Researcher: The target is a SKI/SNO/DAC domain-containing protein: MASPAALMPSAPLVQPPPIQTSNSPPPNTPQNNEVKMVEVRGAKLASFTVKDNELICLPQAFDLFLKHLVGGLHTVYTKLKRLQITPVVCNVEQVRILRGLGAIQPGVNRCKLISRRDFETLYNDCTNAR

The starting binder is a nanobody: EVQLVESGGGLVQPGRSLTLSCAASGFTVSDNFVGWYRQAPGKQRELVAAIVLDITIYADSVKGRFTISRDNAKNSIYLQMNSLRPEDTALYYCARGGPFYGSLSDLVWGQGTQVTVSS

Here is the predicted structure of the unmutated complex.
């Protein structure tokens, strides 16, 4: 099922949708675009450091750890709103880097990031509550 | 036809340096994710260093010692390996494609060049 955001190219950058997000992605700087591979729950994921926060690729974390627990990313965003967690929207360069790494599918033109701590909160919510 | 050809491997003593070269044909290195992977005996193939969109990426174990570079005119990438250690001993591959692709067979691989660091 295509979301309204996926059917309107400018809509993927429109904030806020159902969840709280910043109005703009991180500035396109070398520091913000430095990508690392980090280990989370036994698997390696892509991450960026933004304002001293380690932020992991949310679609990648969903595919690895959450998709067998919930029906889809829409459910994840609903849970994030309830948990008062605001994911960070990737800038264009961060999206291109993640696509090149294989962390997101070809053709994906937007992506969200989440801190390791917030991911653990989300994971626990997915396993313990509905 | 897409090809990647590595060269520059060899036997060196700990603390020494080597430069690996990878010549690409059939595609433009600057338009792609291209990097160096290595495989030590009994271990899985791992990313060592890569260039994507002018951003360099390094494995933690080599950061500060290895430097990847790209020469677009020669359609080539290089790996400068300084302060080599015995644990850097591996078959080094040049590849097109990132480490998170669903299958390693989805990457385009070179033949590999052996680096052995031994007293």
């Amino acid at each position: 099922m295509a979301s309204p955001a996926a059917l309107m190219p400018s809509a993927p950058l429109v904030q806020p949708p159902p969840i709280q997000t910043s109005n703009s992605p991180p500035p396109n700087t070398p520091q913000n675009n430095e990508v690392k591979m980090v280990e989370v729950r036994g698997a390696k994921l892509a991450s960026f450091t933004v304002k001293d926060n380690e932020l992991i690729c949310l679609p990648q974390a969903f595919d690895l750890f959450l998709k067998h627990l919930v029906g889809g990313l829409h459910t994840v965003y609903t849970k994030l709103k309830r948990l008062q967690i605001t994911p960070v929207v990737c800038n264009v360069e961060q999206v291109r880097i993640l696509r090149g790494l294989g962390a997101i599918q070809p053709g994906v033109n937007r992506c969200k990031l989440i801190s390791r701590r917030d991911f653990e909160t989300l994971y626990n919510d997915c396993t313990n509550a509905r | 036809e897409v090809q990647l050809v590595e060269s520059g491997g060899g036997l060196v003593q700990p603390g020494r340096s080597l430069t690996l070269s990878c010549a690409a044909s059939g595609f433009t290195v600057s338009d792609n994710f291209v990097g160096w992977y290595r495989q030590a005996p009994g271990k899985q193939r791992e990313l060592v260093a890569a260039i994507v969109l002018d951003i360099t990426i390094y494995a933690d174990s080599v950061k500060g010692r290895f430097t990847i570079s790209r020469d677009n005119a020669k359609n080539s990438i290089y790996l400068q390996m300084n302060s080599l250690r015995p644990e850097d001993t591996a078959l080094y591959y040049c590849a097109r494609g990132g480490p998170f692709y669903g299958s390693l067979s989805d990457l385009v691989w070179g033949q590999g060049t052996q680096v052995t660091v031994s007293s």

Modeller: Every structure and outcome here is a computed prediction, and none comes from an experiment.

Researcher: The first step swaps the binder's glycine 98 to proline, in CDR3. What happens?

Modeller: It ranks worse than the start. Gly98 lightly brushes the target's Gly100 and Leu101, and with proline the binder has no reliable placement. Proline restricts the backbone, which may not suit the loop in this design.

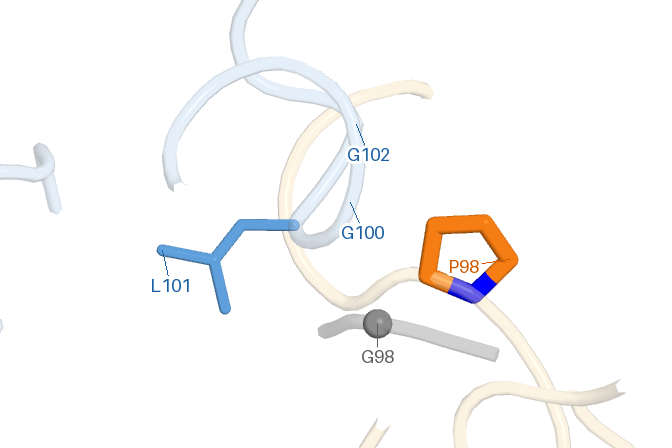
Binder glycine 98 to proline, with the old residue gray, the new one orange and target Gly100, Leu101 and Gly102 blue. Dashes in these pictures mark polar contacts in a single prediction; a bond that most other predictions lack is treated as absent in the text.

Researcher: What about isoleucine 57 to leucine with proline 99 to leucine?

Modeller: Binding is predicted to be weaker. Ile57, in CDR2, rests against the target's Val35, and Pro99, in CDR3, against its Met37 and Leu101. The variant cannot be placed confidently although both replacements are hydrophobic, so shape may matter at either position.

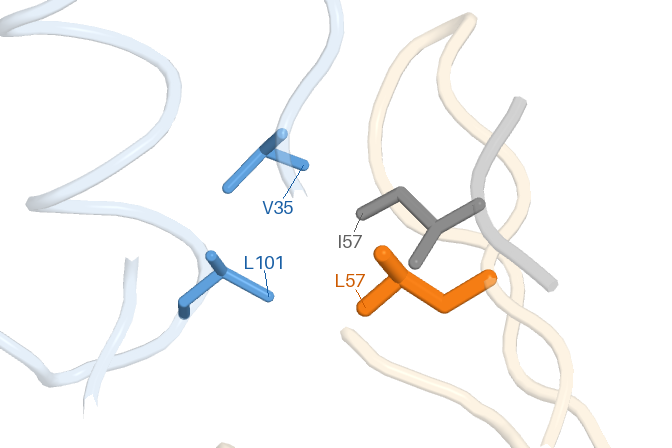
Binder isoleucine 57 to leucine, with target Val35 and Leu101.

Researcher: And phenylalanine 100 to tryptophan?

Modeller: The modelled interface deteriorates. The binder's Phe100 nestles among target Met37, Lys44, Leu45, Ala46, Leu101, Gly102 and Ala103, with a backbone-to-backbone hydrogen bond to Leu101. Tryptophan gives no dependable pose, perhaps because its double ring is too large for that site.

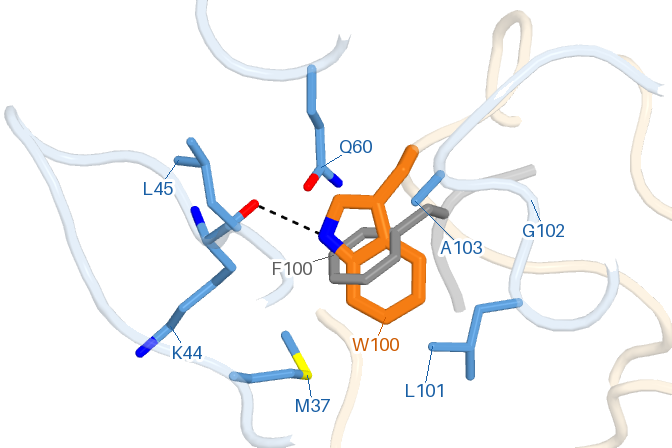
Binder phenylalanine 100 to tryptophan, with target Met37, Lys44 and Leu101.

Researcher: Suppose we swap proline 99 to asparagine and phenylalanine 100 to alanine.

Modeller: That design is less likely to bind, by the model. Both original residues touch the target's Met37 and Leu101. The new contacts are uncertain, but a polar amide and a methyl group would probably cover this greasy patch poorly.

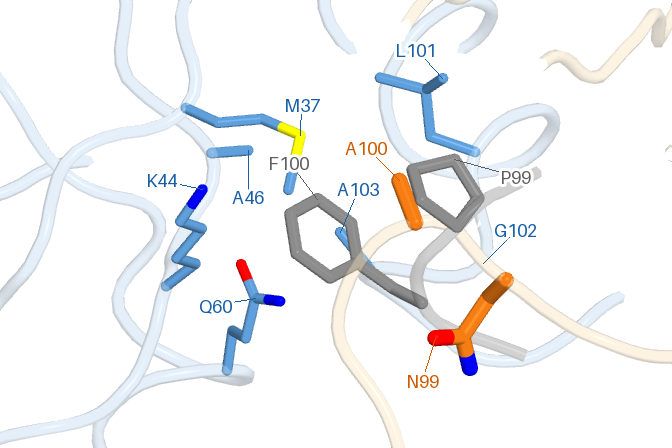
Binder proline 99 to asparagine and phenylalanine 100 to alanine, with target Met37, Ala46 and Leu101.

Researcher: How about valine 52 to tryptophan with glycine 102 to arginine?

Modeller: This ranks far better and becomes the working design. In CDR2, Val52 lay against the target's Ile97, whereas Trp52 hydrogen-bonds to the backbone of target Arg96 and covers Gly100 on the same helix. Glycine has no side chain, so it leaves room for a broad ring. The binder's position 102 goes from no steady contact to grazing target Asp63. The contacts suggest tryptophan matters more, but the swaps are not tested apart.

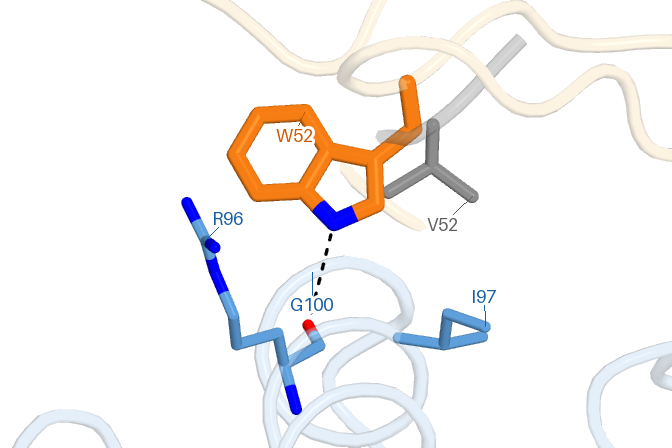
Binder valine 52 to tryptophan, with target Arg96, Ile97 and Gly100.

Researcher: From there, what do phenylalanine 33 to aspartate and phenylalanine 100 to glutamine do?

Modeller: Predicted binding becomes much weaker. Phe33, in CDR1, leans on the target's Gly100 and Leu101, while the binder's Phe100 fills its usual site, here also meeting target Gln60. No trustworthy pose emerges, plausibly because charged and polar groups are costly to bury where those rings sat.

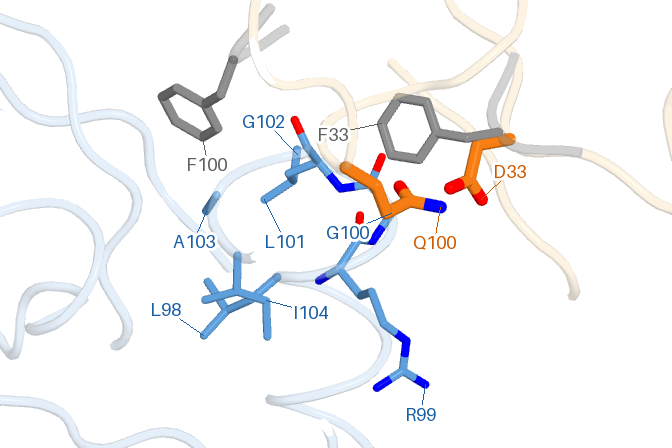
Binder phenylalanine 33 to aspartate and phenylalanine 100 to glutamine, overlaid on the earlier design's pose, with target Gly100 and Leu101.

Researcher: And glycine 98 to valine with arginine 102 to leucine?

Modeller: The pair ranks far worse. Gly98 only skims target Gly100 and Leu101, and Arg102 target Asp63, yet the variant has no convincing placement. Such faint contacts explain little, though branched valine might distort the loop.

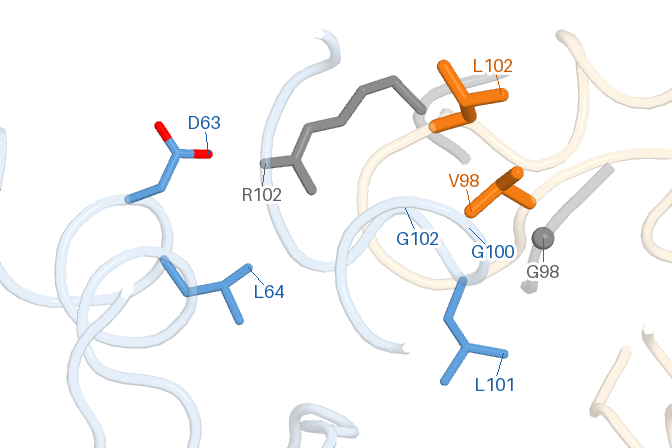
Binder glycine 98 to valine and arginine 102 to leucine, with target Asp63, Gly100 and Leu101.

Researcher: The next step combines phenylalanine 33 to proline and isoleucine 55 to serine.

Modeller: The modelled interface improves greatly, and both swaps join the working design. Pro33 keeps the contact with target Gly100 but gives up Leu101. In CDR2, Ile55 pressed on target Ile97, whereas Ser55 just grazes it and the target's Asn33 and Val35. Meanwhile, the binder's Trp52 reaches target Leu101, and its framework Leu47 meets target Met37. Smaller residues may let their neighbours settle closer, though neither swap can be credited alone.

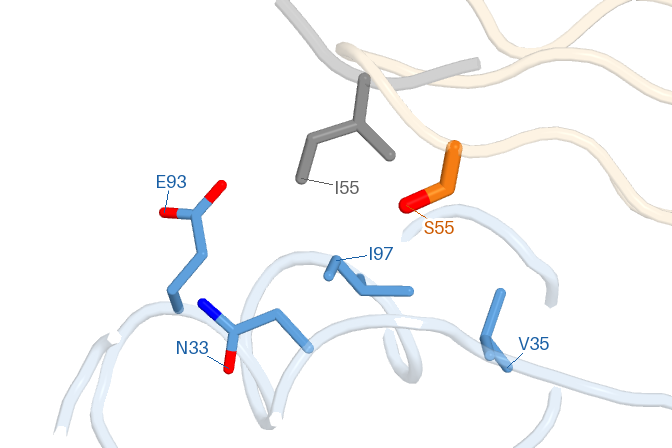
Binder isoleucine 55 to serine, with target Asn33, Val35 and Ile97.

Researcher: What does glycine 98 to leucine do?

Modeller: By the model, binding is much less likely. Leu98 lies against target Leu101 and Gly102, where glycine made little contact, but the binder's Pro99 loses target Met37 and its Phe100 loses target Gln60. The added bulk seems to shift the loop at its neighbours' expense.

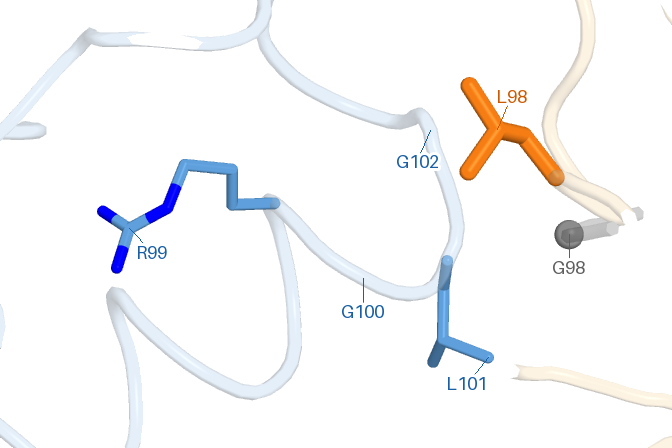
Binder glycine 98 to leucine, with target Gly100, Leu101 and Gly102.

Researcher: And tryptophan 52 to methionine with proline 99 to threonine?

Modeller: That ranks far worse. Trp52 spans target Ile97, Gly100 and Leu101, and Pro99 touches target Met37 and Leu101; the variant's pose is unresolved. Methionine lacks the ring and its NH, the likely donor to the backbone of target Arg96, while threonine lacks proline's rigidity. Either loss could be responsible.

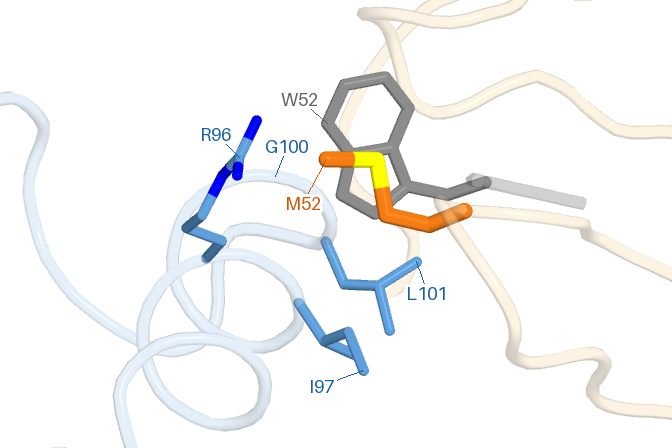
Binder tryptophan 52 to methionine, with target Arg96, Ile97, Gly100 and Leu101.

Researcher: What about threonine 56 to methionine with proline 99 to leucine?

Modeller: The modelled interface deteriorates sharply. Position 56, in CDR2, hardly reaches target Val35 before or after. Leu99 keeps proline's contacts with target Met37 and Leu101 and even adds a backbone hydrogen bond to the latter. The contacts do not account for this result.

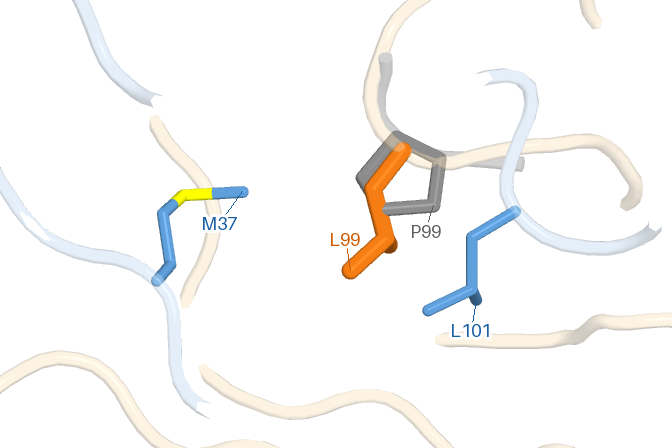
Binder proline 99 to leucine, with target Met37 and Leu101.

Researcher: Then proline 33 to leucine with arginine 102 to histidine?

Modeller: It is predicted to bind much more weakly. Leu33 touches target Leu101 as well as Gly100, while neither Arg102 nor His102 holds a steady contact. The binder's Ser55, Ile57 and Tyr101 gain target Ile97, Lys36 and Leu101 respectively, but its Trp52 loses Leu101. A larger residue at 33 may compete with tryptophan, as phenylalanine perhaps did, although histidine could also contribute.

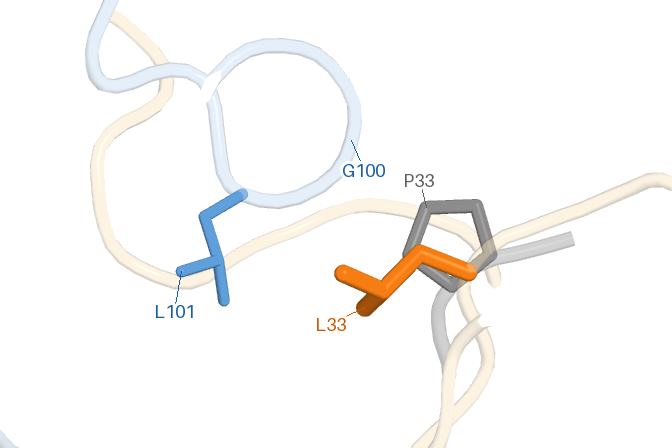
Binder proline 33 to leucine, with target Gly100 and Leu101.

Researcher: How does phenylalanine 100 to arginine fare?

Modeller: It ranks far worse. The ring sat among target Met37, Ala46, Leu101 and their neighbours, and arginine yields no reliable pose. A flexible, charged side chain probably suits this largely nonpolar site badly.

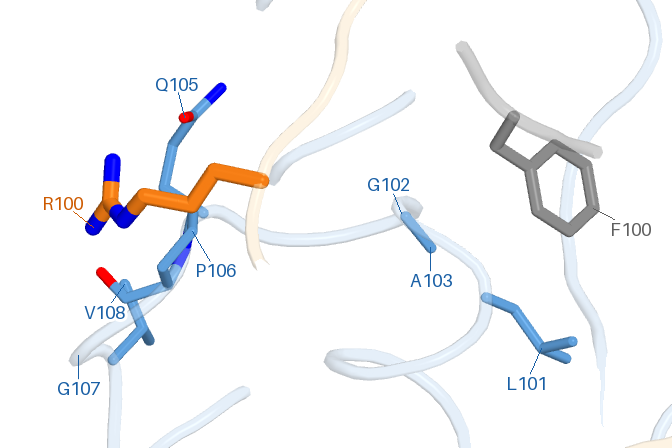
Binder phenylalanine 100 to arginine, overlaid on the earlier design's pose, with target Leu101, Ala103 and Gln105.

Researcher: And phenylalanine 100 to valine?

Modeller: Much weaker binding is expected. The model cannot settle on a placement. Valine is hydrophobic, but presumably too short to bridge from the target's Leu101 to its strand residues Lys44, Leu45 and Ala46, as phenylalanine does.

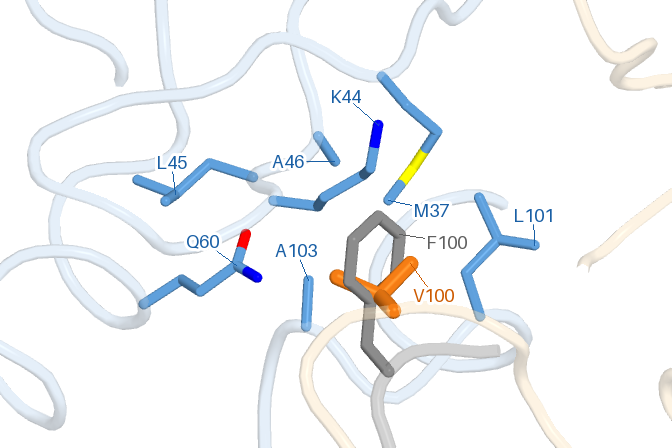
Binder phenylalanine 100 to valine, with target Met37, Lys44, Ala46 and Leu101.

Researcher: What if glycine 98 to aspartate accompanies phenylalanine 100 to valine?

Modeller: This also ranks far worse than the working design. Its pose is uncertain. Besides removing the ring, it could put a charge where glycine skims target Gly100 and Leu101. Valine alone already does badly, so aspartate's share is unclear.

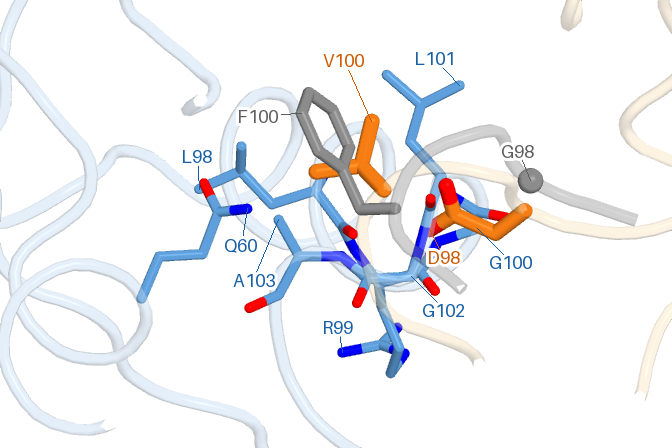
Binder glycine 98 to aspartate and phenylalanine 100 to valine, overlaid on the earlier design's pose, with target Gln60, Gly100 and Leu101.

Researcher: What does glycine 98 to proline do in the current working design?

Modeller: It is predicted to bind more tightly, and the swap is kept. Pro98 turns glycine's glancing touch into packing against target Leu101. The binder's Ile57 gains target Lys36, though its Pro99 loses target Met37. The same swap ranked worse in the starting design, so the intervening changes may seat the loop where a compact, rigid residue helps.

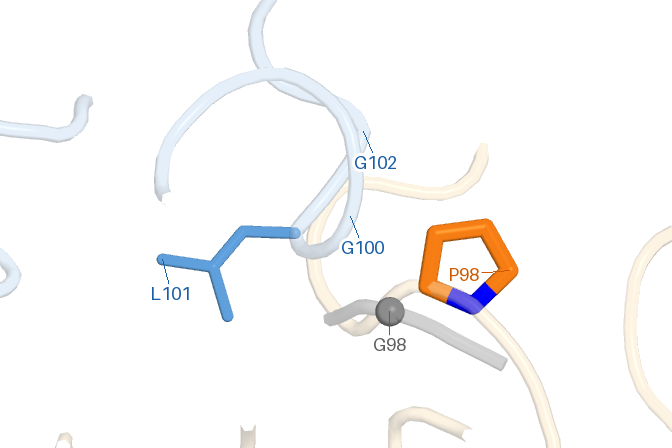
Binder glycine 98 to proline, with target Gly100, Leu101 and Gly102.

Researcher: And phenylalanine 100 to leucine?

Modeller: The modelled interface deteriorates. Leu100 retains target Met37, Ala46 and Leu101 and the backbone hydrogen bond, but loses Lys44, Leu45, Gln60, Gly102 and Ala103. Elsewhere, binder Ile57 gains target Met37 and binder Arg102 gains target Leu64, while binder Asp60 approaches the like-charged target Glu39. Leucine appears to fill only part of the site.

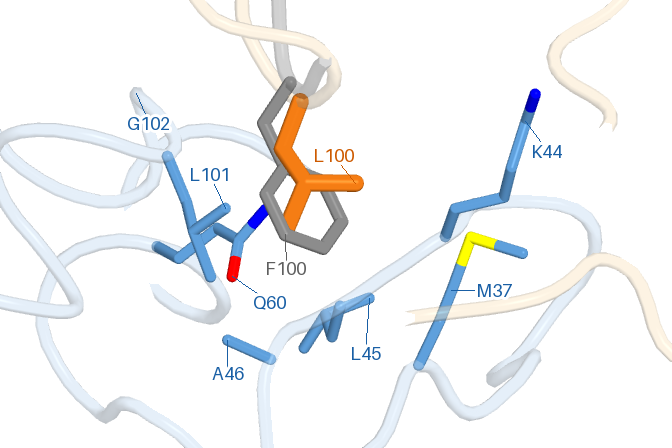
Binder phenylalanine 100 to leucine, with target Met37, Lys44, Gln60 and Leu101.

Researcher: Which design comes out best overall?

Modeller: The one carrying phenylalanine 33 to proline, valine 52 to tryptophan, isoleucine 55 to serine, glycine 98 to proline and glycine 102 to arginine. It ranks far better than the start, and its interface is predicted with confidence.

Its sequence is: EVQLVESGGGLVQPGRSLTLSCAASGFTVSDNPVGWYRQAPGKQRELVAAIWLDSTIYADSVKGRFTISRDNAKNSIYLQMNSLRPEDTALYYCARGPPFYRSLSDLVWGQGTQVTVSS

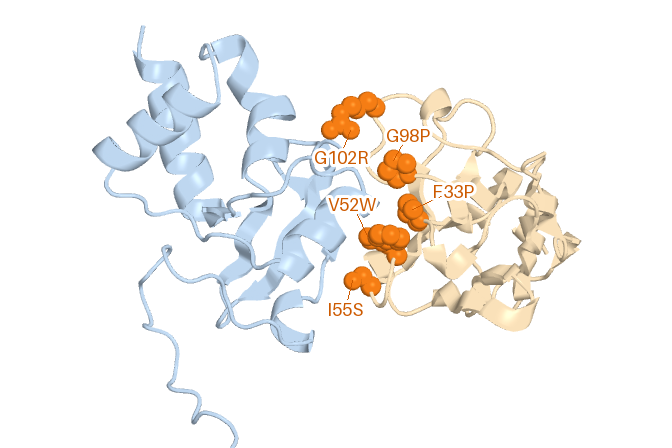
The whole final complex, with the target pale blue, the binder pale orange and side chains that differ from the start as orange spheres.

Researcher: So what does this target want from a binder?

Modeller: The predictions favor two aromatic anchors around the target's Leu101. One is phenylalanine at binder position 100, reaching target Met37 and Lys44 to Ala46 while its backbone bonds to Leu101. The other is tryptophan at 52, lying over target Ile97, Gly100 and Leu101 and bonding to the helix backbone, although it was only ever changed alongside another residue.

Around these, the model favors compact binder residues: proline at 33 and 99, serine at 55, and proline at 98 once the other swaps are present. Hydrophobic Leu47, Leu53 and Ile57 complete the binder's surface, against target Met37, Arg96 and Val35 respectively. Arginine at binder position 102 is carried along without a clear role.

The predictions argue against smaller, larger or polar replacements for the binder's Phe100, and against bulk at 98 and probably 33, where extra contacts can come at an anchor's expense.